Biochemist: A phenylalanine on one of the target's strands meets several side chains of our nanobody binder. The target is a bacterial virulence factor domain-containing protein, or possibly one domain of it.

The target sequence is MATYQILYWGHLPMRVRATDINGQKYAELSPRFMEAMNRASKLHGMDGTVMFRWGPPQEREGTAEEVLAQVIKELDEKFPDEIPLTPPEE

The starting nanobody is QVQLVESGGGLVQAGGSLRLSCAASGSTDSIFLMGWYRQAPGKQRDFLAVINSAGRTSYADSVKGRFTISRDNAKNTAYLQMNSLKVEDTAVYYCAAVSDDDNVRKYWGQGTQVTVSS

This is the structural model for those sequences.
């Protein structure tokens, strides 16, 4: 059992952290998310730190390392290869 | 708290190279992003480059291919290698870092002047 959180910049996932009995581990999203953040900052004139926030804690079965791999994969699959600059409609 | 100190700025001729350093001190264990910005007189502060804790980088189009960001996690230091400098690169260059402990926070250095002469 691990608790994890996703670090967002706006709607873009940038990083995941997960904590289990053995400690806390981090994983980064693919470079295309950082590249999208850069494009959005230029388009909106924002350098963007106010857009960073941790999402809510969530729990999942597995070690921190296993949960990180699953969550990174799911987030990577949720977004297209070319990241839109505006959030998707609900 | 995190403090950032830039160094390596100065006067350089067009076509030349310069390497900036940004040393972080304080609560550095949670720094996940380090980056460089610049501000020319009368202009807004512009993003240049960012590097995450895994060494992944991203660049503004205006400097891609000429500037390289790197990071030494053991020294808590980021670098900006600037090659093929142009007069329009003249600006104050700022280091930034983002900490992701309990509160996501951005920290700025004091800036270092880079002047490119023709």
């Amino acid at each position: 059992m691990a608790t994890y959180q996703i670090l967002y910049w706006g709607h873009l996932p940038m990083r995941v952290r997960a904590t289990d009995i053995n400690g806390q581990k981090y994983a980064e999203l693919s470079p295309r998310f950082m590249e999208a953040m850069n494009r959005a900052s230029k388009l909106h004139g924002m350098d963007g730190t106010v857009m960073f926030r941790w999402g809510p804690p969530q729990e999942r079965e597995g070690t921190a390392e296993e949960v990180l791999a699953q969550v990174i994969k799911e987030l990577d699959e949720k977004f297209p290869d070319e990241i839109p600059l505006t959030p998707p409609e609900e | 708290q995190v403090q950032l100190v830039e160094s390596g700025g100065g006067l350089v001729q067009a076509g030349g190279s310069l390497r900036l350093s940004c040393a972080a001190s304080g609560s550095t264990d949670s720094i996940f992003l380090m980056g460089w910005y610049r501000q020319a007189p009368g202009k807004q502060r512009d993003f240049l480059a960012v590097i995450n804790s895994a060494g992944r980088t991203s660049y503004a189009d205006s400097v891609k291919g000429r500037f390289t960001i790197s990071r030494d996690n053991a020294k808590n230091t980021a670098y900006l290698q600037m090659n093929s400098l142009k007069v329009e690169d003249t600006a104050v260059y700022y280091c930034a870092a983002v900490s992701d402990d309990d509160n996501v926070r951005k920290y700025w250095g004091q800036g270092t002047q880079v002047t490119v002469s023709s």

Numbering runs sequentially along each chain, without an antibody scheme. What does the site look like?

Structural biologist: Every structure and binding effect here is computed, not measured. That phenylalanine is target F52, touched by binder F32, L33, V98 and V104. The target's strands also present L7, R15, E28 and W54, while a helix offers P31, M34, E35 and N38.

Biochemist: The first trial is F32->I, in CDR1, where the ring rests against target L7, R15 and F52. Should it be considered a gain-of-binding variant?

Structural biologist: No, it is predicted to lose binding, and the complex has no reliable placement. Isoleucine is hydrophobic too, but probably cannot cover what a flat ring does.

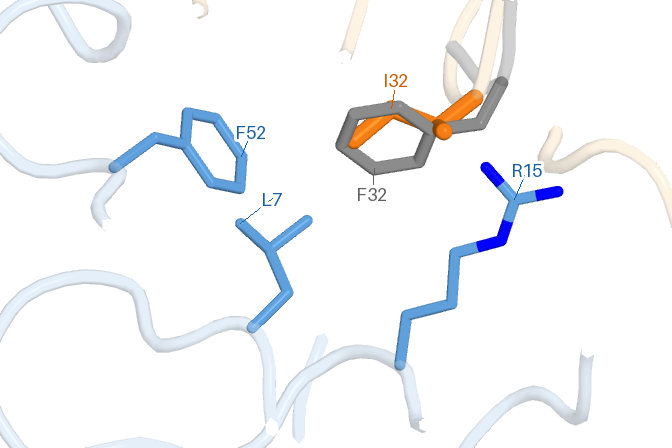
Binder F32->I beside target L7, R15 and F52, with the old side chain gray, the new one orange and target residues blue. In every panel, a dashed line is a polar contact in that particular model; the text counts only contacts that most of the models share.

Biochemist: Say we engineer R56->N into CDR2, where the arginine touches target P31. Gain, loss, or no real change?

Structural biologist: A predicted gain, so this becomes the working design. Asparagine still touches P31, and the contacts don't explain the improvement.

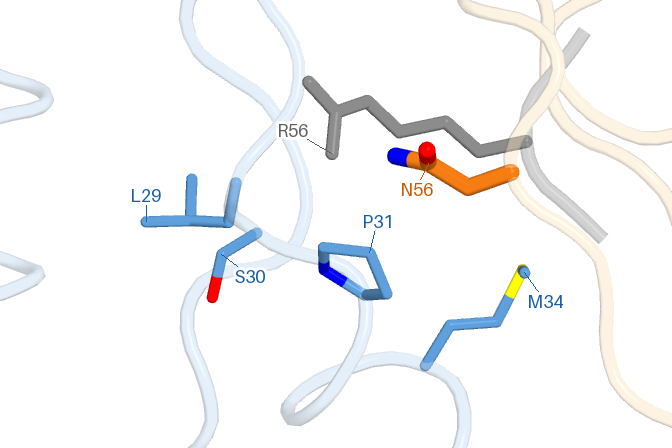
Binder R56->N with target L29, S30, P31 and M34.

Biochemist: In CDR3, V104 lies against target F52. Should V104->F be avoided?

Structural biologist: Not necessarily; it is predicted to be neutral, and valine stays. The ring adds target L7, R53 and W54, but binder D100 stops packing against R15, and binder D101 loses its backbone hydrogen bond to W54. These changes may cancel.

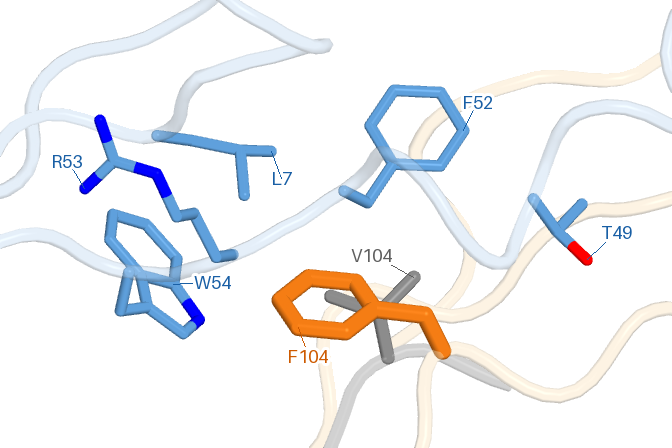
Binder V104->F with target L7, F52, R53 and W54.

Biochemist: Back to F32 and its contacts with target L7, R15 and F52. Tighter or looser binding after F32->Q?

Structural biologist: Far looser in the prediction, with no dependable binding geometry. A flexible, polar amide is probably a poor partner for that largely nonpolar surface.

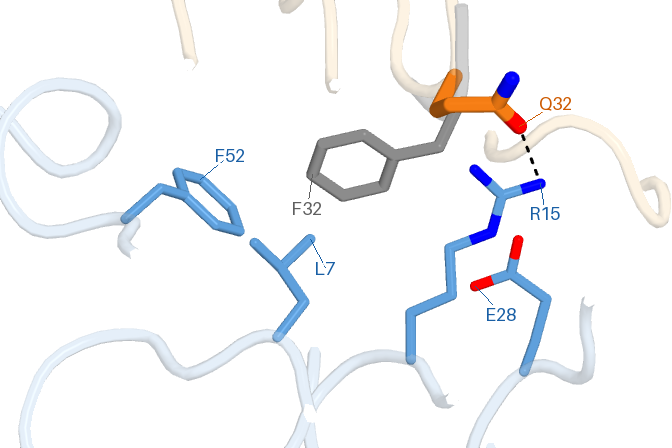
Binder F32->Q with target L7, R15, E28 and F52.

Biochemist: Binder N52, in CDR2, sits against target E28. Pick the word for N52->Y: stronger or weaker?

Structural biologist: Much weaker, as modelled. The binder's position becomes uncertain, so I can only suspect that the ring is too bulky there.

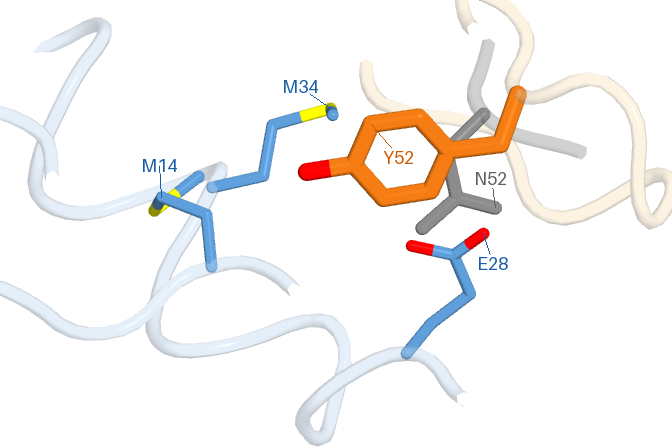
Binder N52->Y with target M14, E28 and M34.

Biochemist: F32->W replaces the ring facing target L7, R15 and F52. Does it count as a gain-of-binding variant?

Structural biologist: Yes, the predicted gain is large, and it joins the working design. Tryptophan keeps those partners, reaches target M14 and hydrogen-bonds to E28. The indole likely suits this spot by combining a broad face with an NH donor. CDR2 adjusts too: S58 gains a hydrogen bond to target E35, S53 loses its bond to E28, and A54 and N56 ease away from E28 and P31, respectively.

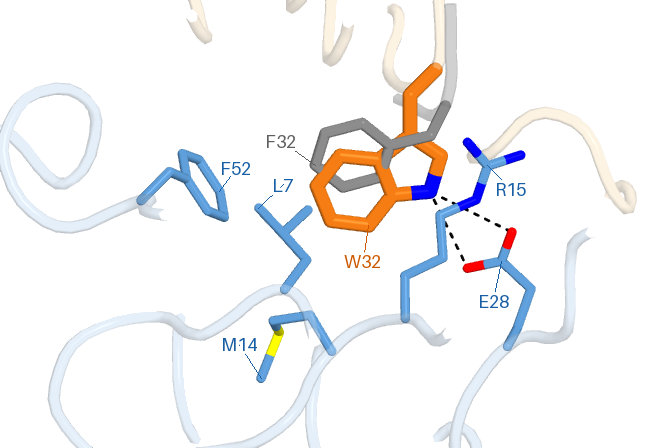
Binder F32->W with target L7, M14, R15, E28 and F52.

Biochemist: Binder A54 now only grazes target E28. Say we introduce A54->Q. Gain, loss, or no real change?

Structural biologist: A predicted loss. Glutamine makes fuller contact with E28, yet forms no hydrogen bond there. It may crowd the carboxylate without compensating for displaced water.

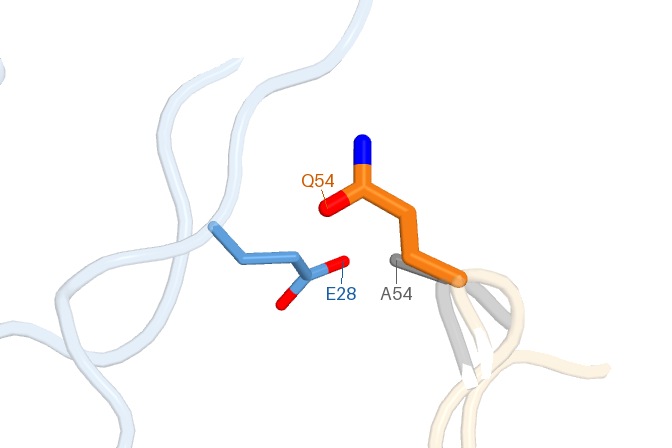
Binder A54->Q with target E28.

Biochemist: Its neighbor G55 has no lasting contact with the target. Should G55->S be avoided?

Structural biologist: Not necessarily; computed binding is about the same, and we keep glycine. Binder N56 returns to target P31, but the serine finds no regular partner, which probably explains its indifference.

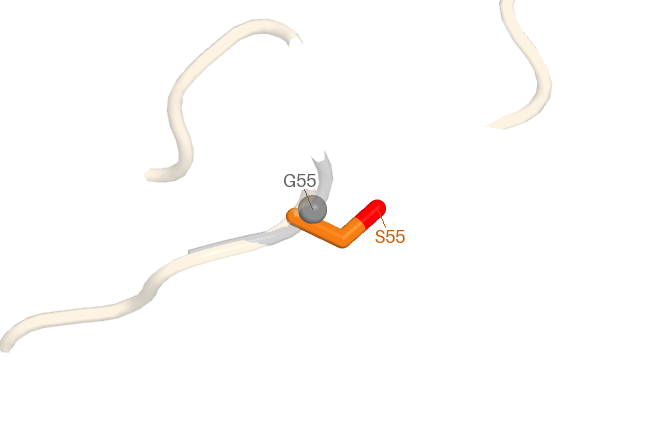
Binder G55->S, with no target residue near enough to draw.

Biochemist: In CDR3, D100 forms a salt bridge with target R15, and meets W54 through packing and a backbone hydrogen bond. Tighter or looser after D100->L?

Structural biologist: Far looser, by prediction. Leucine touches target L7 and W54, but both the salt bridge and the backbone bond disappear. Hydrophobic contact apparently cannot replace those polar links.

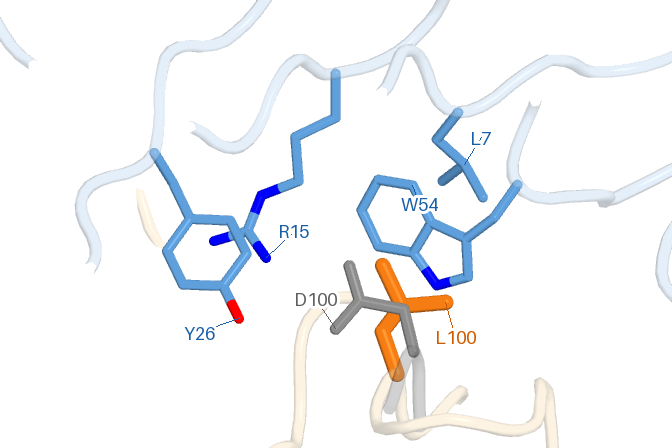
Binder D100->L with target L7, R15, Y26 and W54.

Biochemist: Binder S58 hydrogen-bonds to E35 and N38 on the target helix. Is S58->Y stronger or weaker?

Structural biologist: Weaker, as computed. Tyrosine leans on both residues but bonds to neither, and binder framework residue F47 loses contact with N38. Its hydroxyl probably sits too far out to do serine's job.

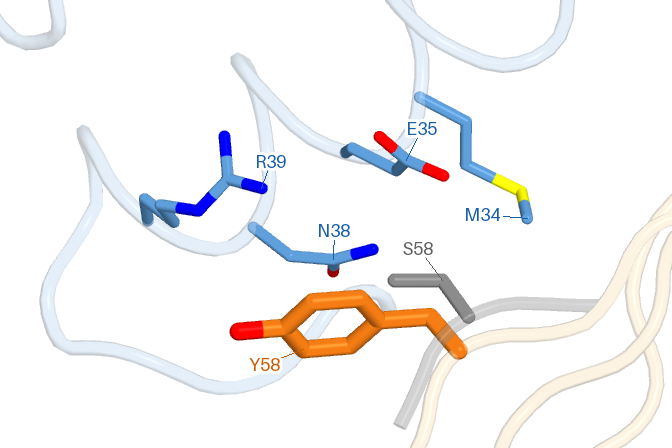
Binder S58->Y with target M34, E35, N38 and R39.

Biochemist: W32 touches target L7, M14, R15 and F52, and hydrogen-bonds to E28. Should W32->K be considered a gain-of-binding variant?

Structural biologist: No, predicted binding falls sharply, and no convincing arrangement emerges. Lysine could in principle pair with E28, but it lacks a ring and brings positive charge toward R15. Like isoleucine and glutamine, it suggests this position needs an aromatic face.

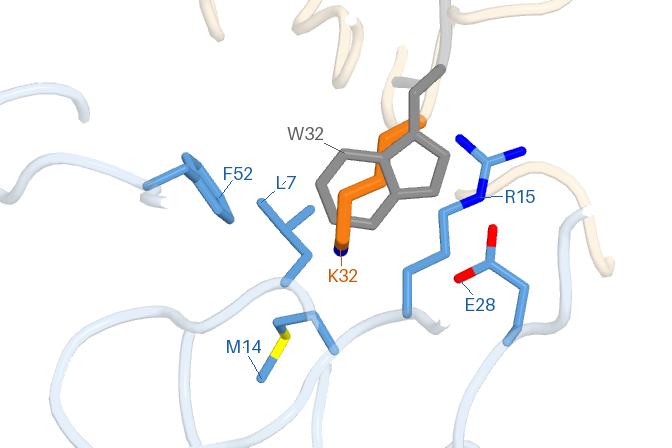
Binder W32->K with target L7, M14, R15, E28 and F52.

Biochemist: Say we put in S58->N, replacing the serine bonded to target E35 and N38. Gain, loss, or no real change?

Structural biologist: A large predicted loss. Asparagine touches both and keeps the hydrogen bond to N38, but not to E35. A salt bridge gained between binder K106 and target D47 doesn't rescue it. Size may matter, although the contacts don't explain why it fares worse than tyrosine.

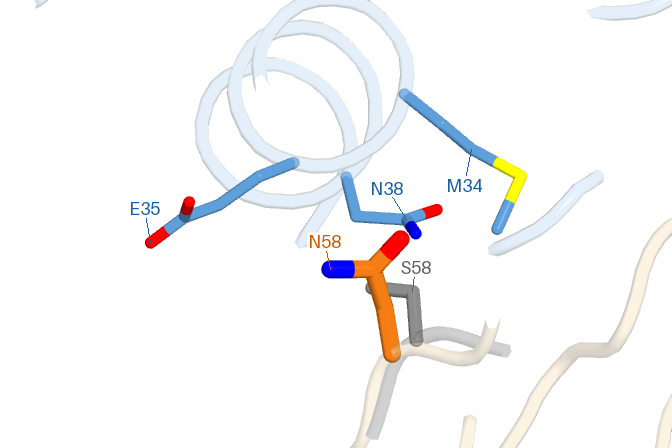
Binder S58->N with target M34, E35 and N38.

Biochemist: And S58->E, at the same serine between target E35 and N38? Should that be avoided?

Structural biologist: Yes, modelled binding drops steeply, although binder K106 again pairs with target D47. Glutamate touches M34, E35 and N38 without hydrogen bonds, and its charge probably repels E35. Every replacement here is larger than serine and loses the E35 bond, so a compact hydroxyl seems the best fit.

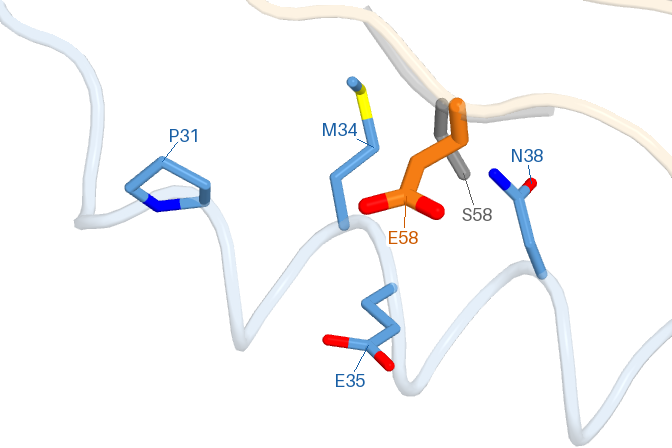
Binder S58->E with target P31, M34, E35 and N38.

Biochemist: Next is N52->Q + N56->K + Y59->N + D102->Q. Binder N52 touches target E28, N56 brushes E28, P31 and M34, Y59 has no consistent partner, and D102 forms a salt bridge with R17. Tighter or looser?

Structural biologist: The prediction is much looser, with no trustworthy docking. Removing the charge that pairs with R17 could hurt, as could lengthening residue 52, but no single mutation can be blamed.

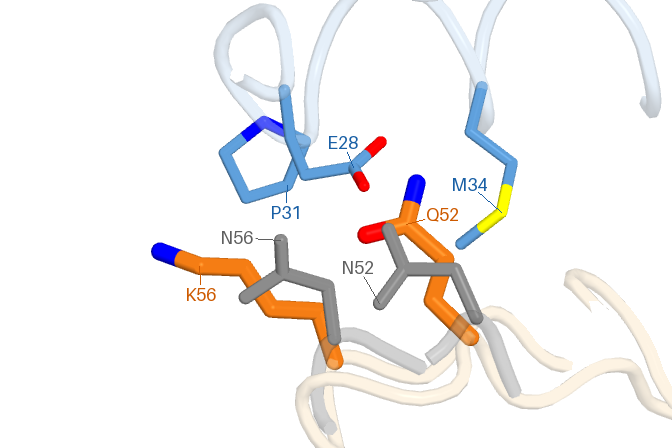
Binder N52->Q + N56->K with target E28, P31 and M34.

Biochemist: Now S53->P + T57->V + D101->G + V104->I. Binder S53 hydrogen-bonds to target R15, T57 skims M34, D101 makes a backbone hydrogen bond to W54, and V104 touches F52. Stronger or weaker?

Structural biologist: Stronger in the prediction, and all four enter the working design. P53 only grazes target R15 and E28, V57 still skims M34, and G101 keeps the backbone bond, which needs no side chain. I104 spreads across target L7, F52, R53 and W54. Binder A54, N56 and D100 also settle against E28, P31 and L7, respectively.

Isoleucine may fill the patch without disturbing the loop's bond to W54. But phenylalanine reached the same residues with no net benefit, and the credit belongs to the whole set.

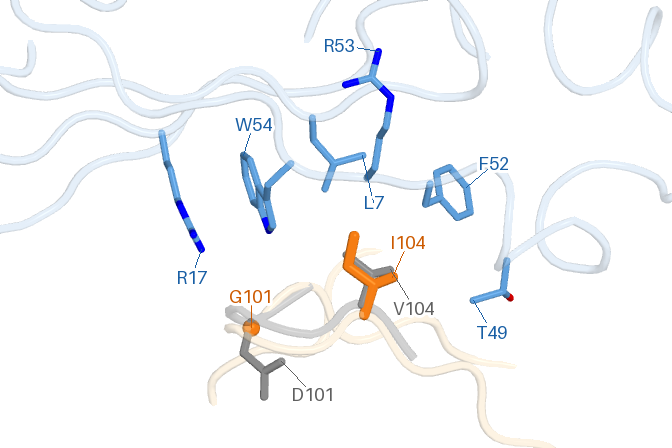
Binder V104->I + D101->G with target L7, R17, F52, R53 and W54.

Biochemist: That proline has only glancing contact with target R15 and E28. Is P53->L a gain-of-binding variant?

Structural biologist: No, it is expected to lose binding. Leucine merely brushes R15. Binder K64 gains a salt bridge to target E35, but A54 leaves E28, and D100 loses its L7 contact and a backbone bond to R17. Proline may help by holding the loop's shape.

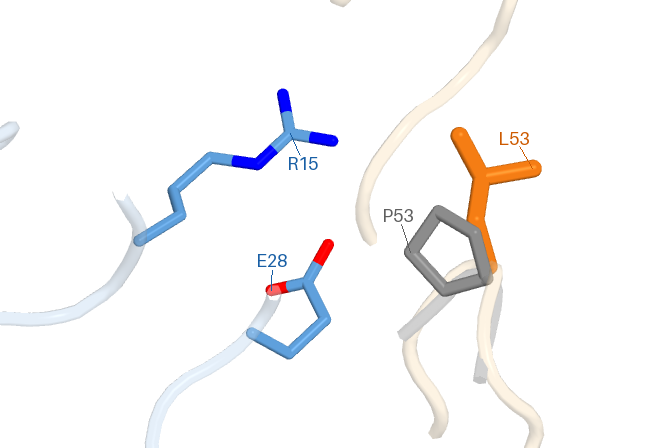
Binder P53->L with target R15 and E28.

Biochemist: Say we engineer N52->F + P53->N + V57->R + G101->K. Binder N52 rests on target E28, P53 grazes R15 and E28, V57 skims M34, and G101 bonds to W54 through its backbone. Gain, loss, or no real change?

Structural biologist: A large computed loss, and the binder cannot be placed with confidence. A ring at 52 recalls the tyrosine trial, but losing proline or adding positive charges could also contribute.

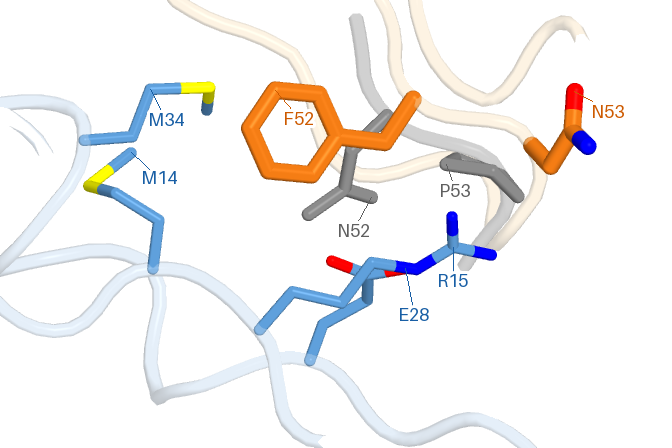
Binder N52->F + P53->N with target M14, R15, E28 and M34.

Biochemist: Binder V50, in CDR2, sits against target M34. Should V50->I be avoided?

Structural biologist: Not necessarily; it's neutral in the prediction, so valine remains. Isoleucine touches the same methionine, and its extra carbon seems to be tolerated without finding anything new.

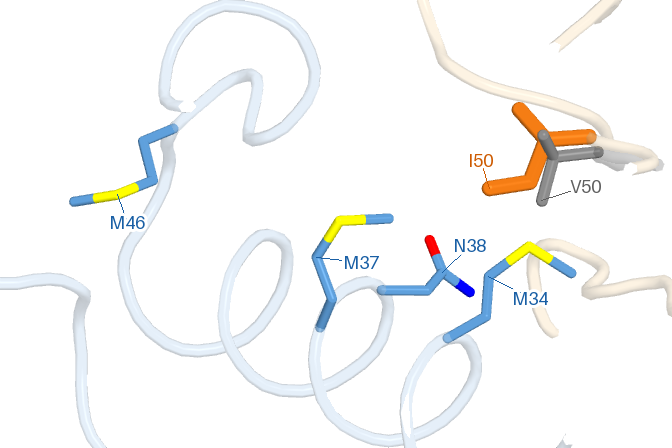
Binder V50->I with target M34, M37, N38 and M46.

Biochemist: Consider N56->M + I104->Y + R105->N + K106->Y. Binder N56 touches target P31, and I104 covers L7, F52, R53 and W54. R105 has no stable contact, while K106 forms a salt bridge with D47 and touches T49. Tighter or looser?

Structural biologist: Far looser, as modelled. M56 spreads along target E28, L29, S30 and P31, Y104 keeps its partners except R53, and N105 stays unengaged. Y106 touches M46, D47, G48 and F52, but the salt bridge is gone. Binder S58 also loses its bond to E35, and D100 its links to L7 and R17. Added bulk may be displacing polar interactions, though the mutations cannot be judged separately.

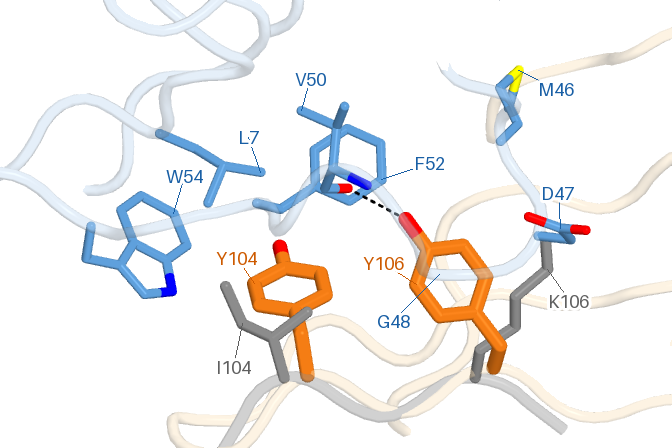
Binder I104->Y + K106->Y with target L7, M46, D47, F52 and W54.

Biochemist: Which design comes out best overall?

Structural biologist: The one carrying F32->W + S53->P + R56->N + T57->V + D101->G + V104->I. It is predicted to bind far better than the start, with a confidently modelled interface.

Its sequence is QVQLVESGGGLVQAGGSLRLSCAASGSTDSIWLMGWYRQAPGKQRDFLAVINPAGNVSYADSVKGRFTISRDNAKNTAYLQMNSLKVEDTAVYYCAAVSDGDNIRKYWGQGTQVTVSS

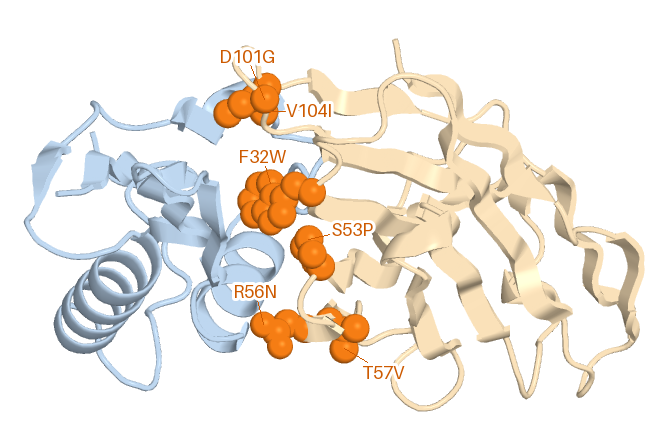
The final complex, with the target pale blue, the binder pale orange and side chains that differ from the start as orange spheres.

Biochemist: So what does this target want from a binder?

Structural biologist: The predictions favor tryptophan at binder position 32, covering target L7, M14, R15 and F52 while hydrogen-bonding to E28. Hydrophobic L33, V98 and I104 complete the packing around F52, and valine or isoleucine at 50 meets M34.

They also favor precise polar partners: aspartate at 100 for target R15, a small serine at 58 for E35 and N38, and CDR3 backbone bonds to W54. Lysine at 106 pairs with target D47, though it was never changed alone. In CDR2, the preference is for asparagine at 52 and 56, proline over leucine at 53, and alanine over glutamine at 54.

They argue against nonaromatic residues at 32, bulk at 52, larger or acidic side chains at 58, and trading the charge at 100 for hydrophobic contact.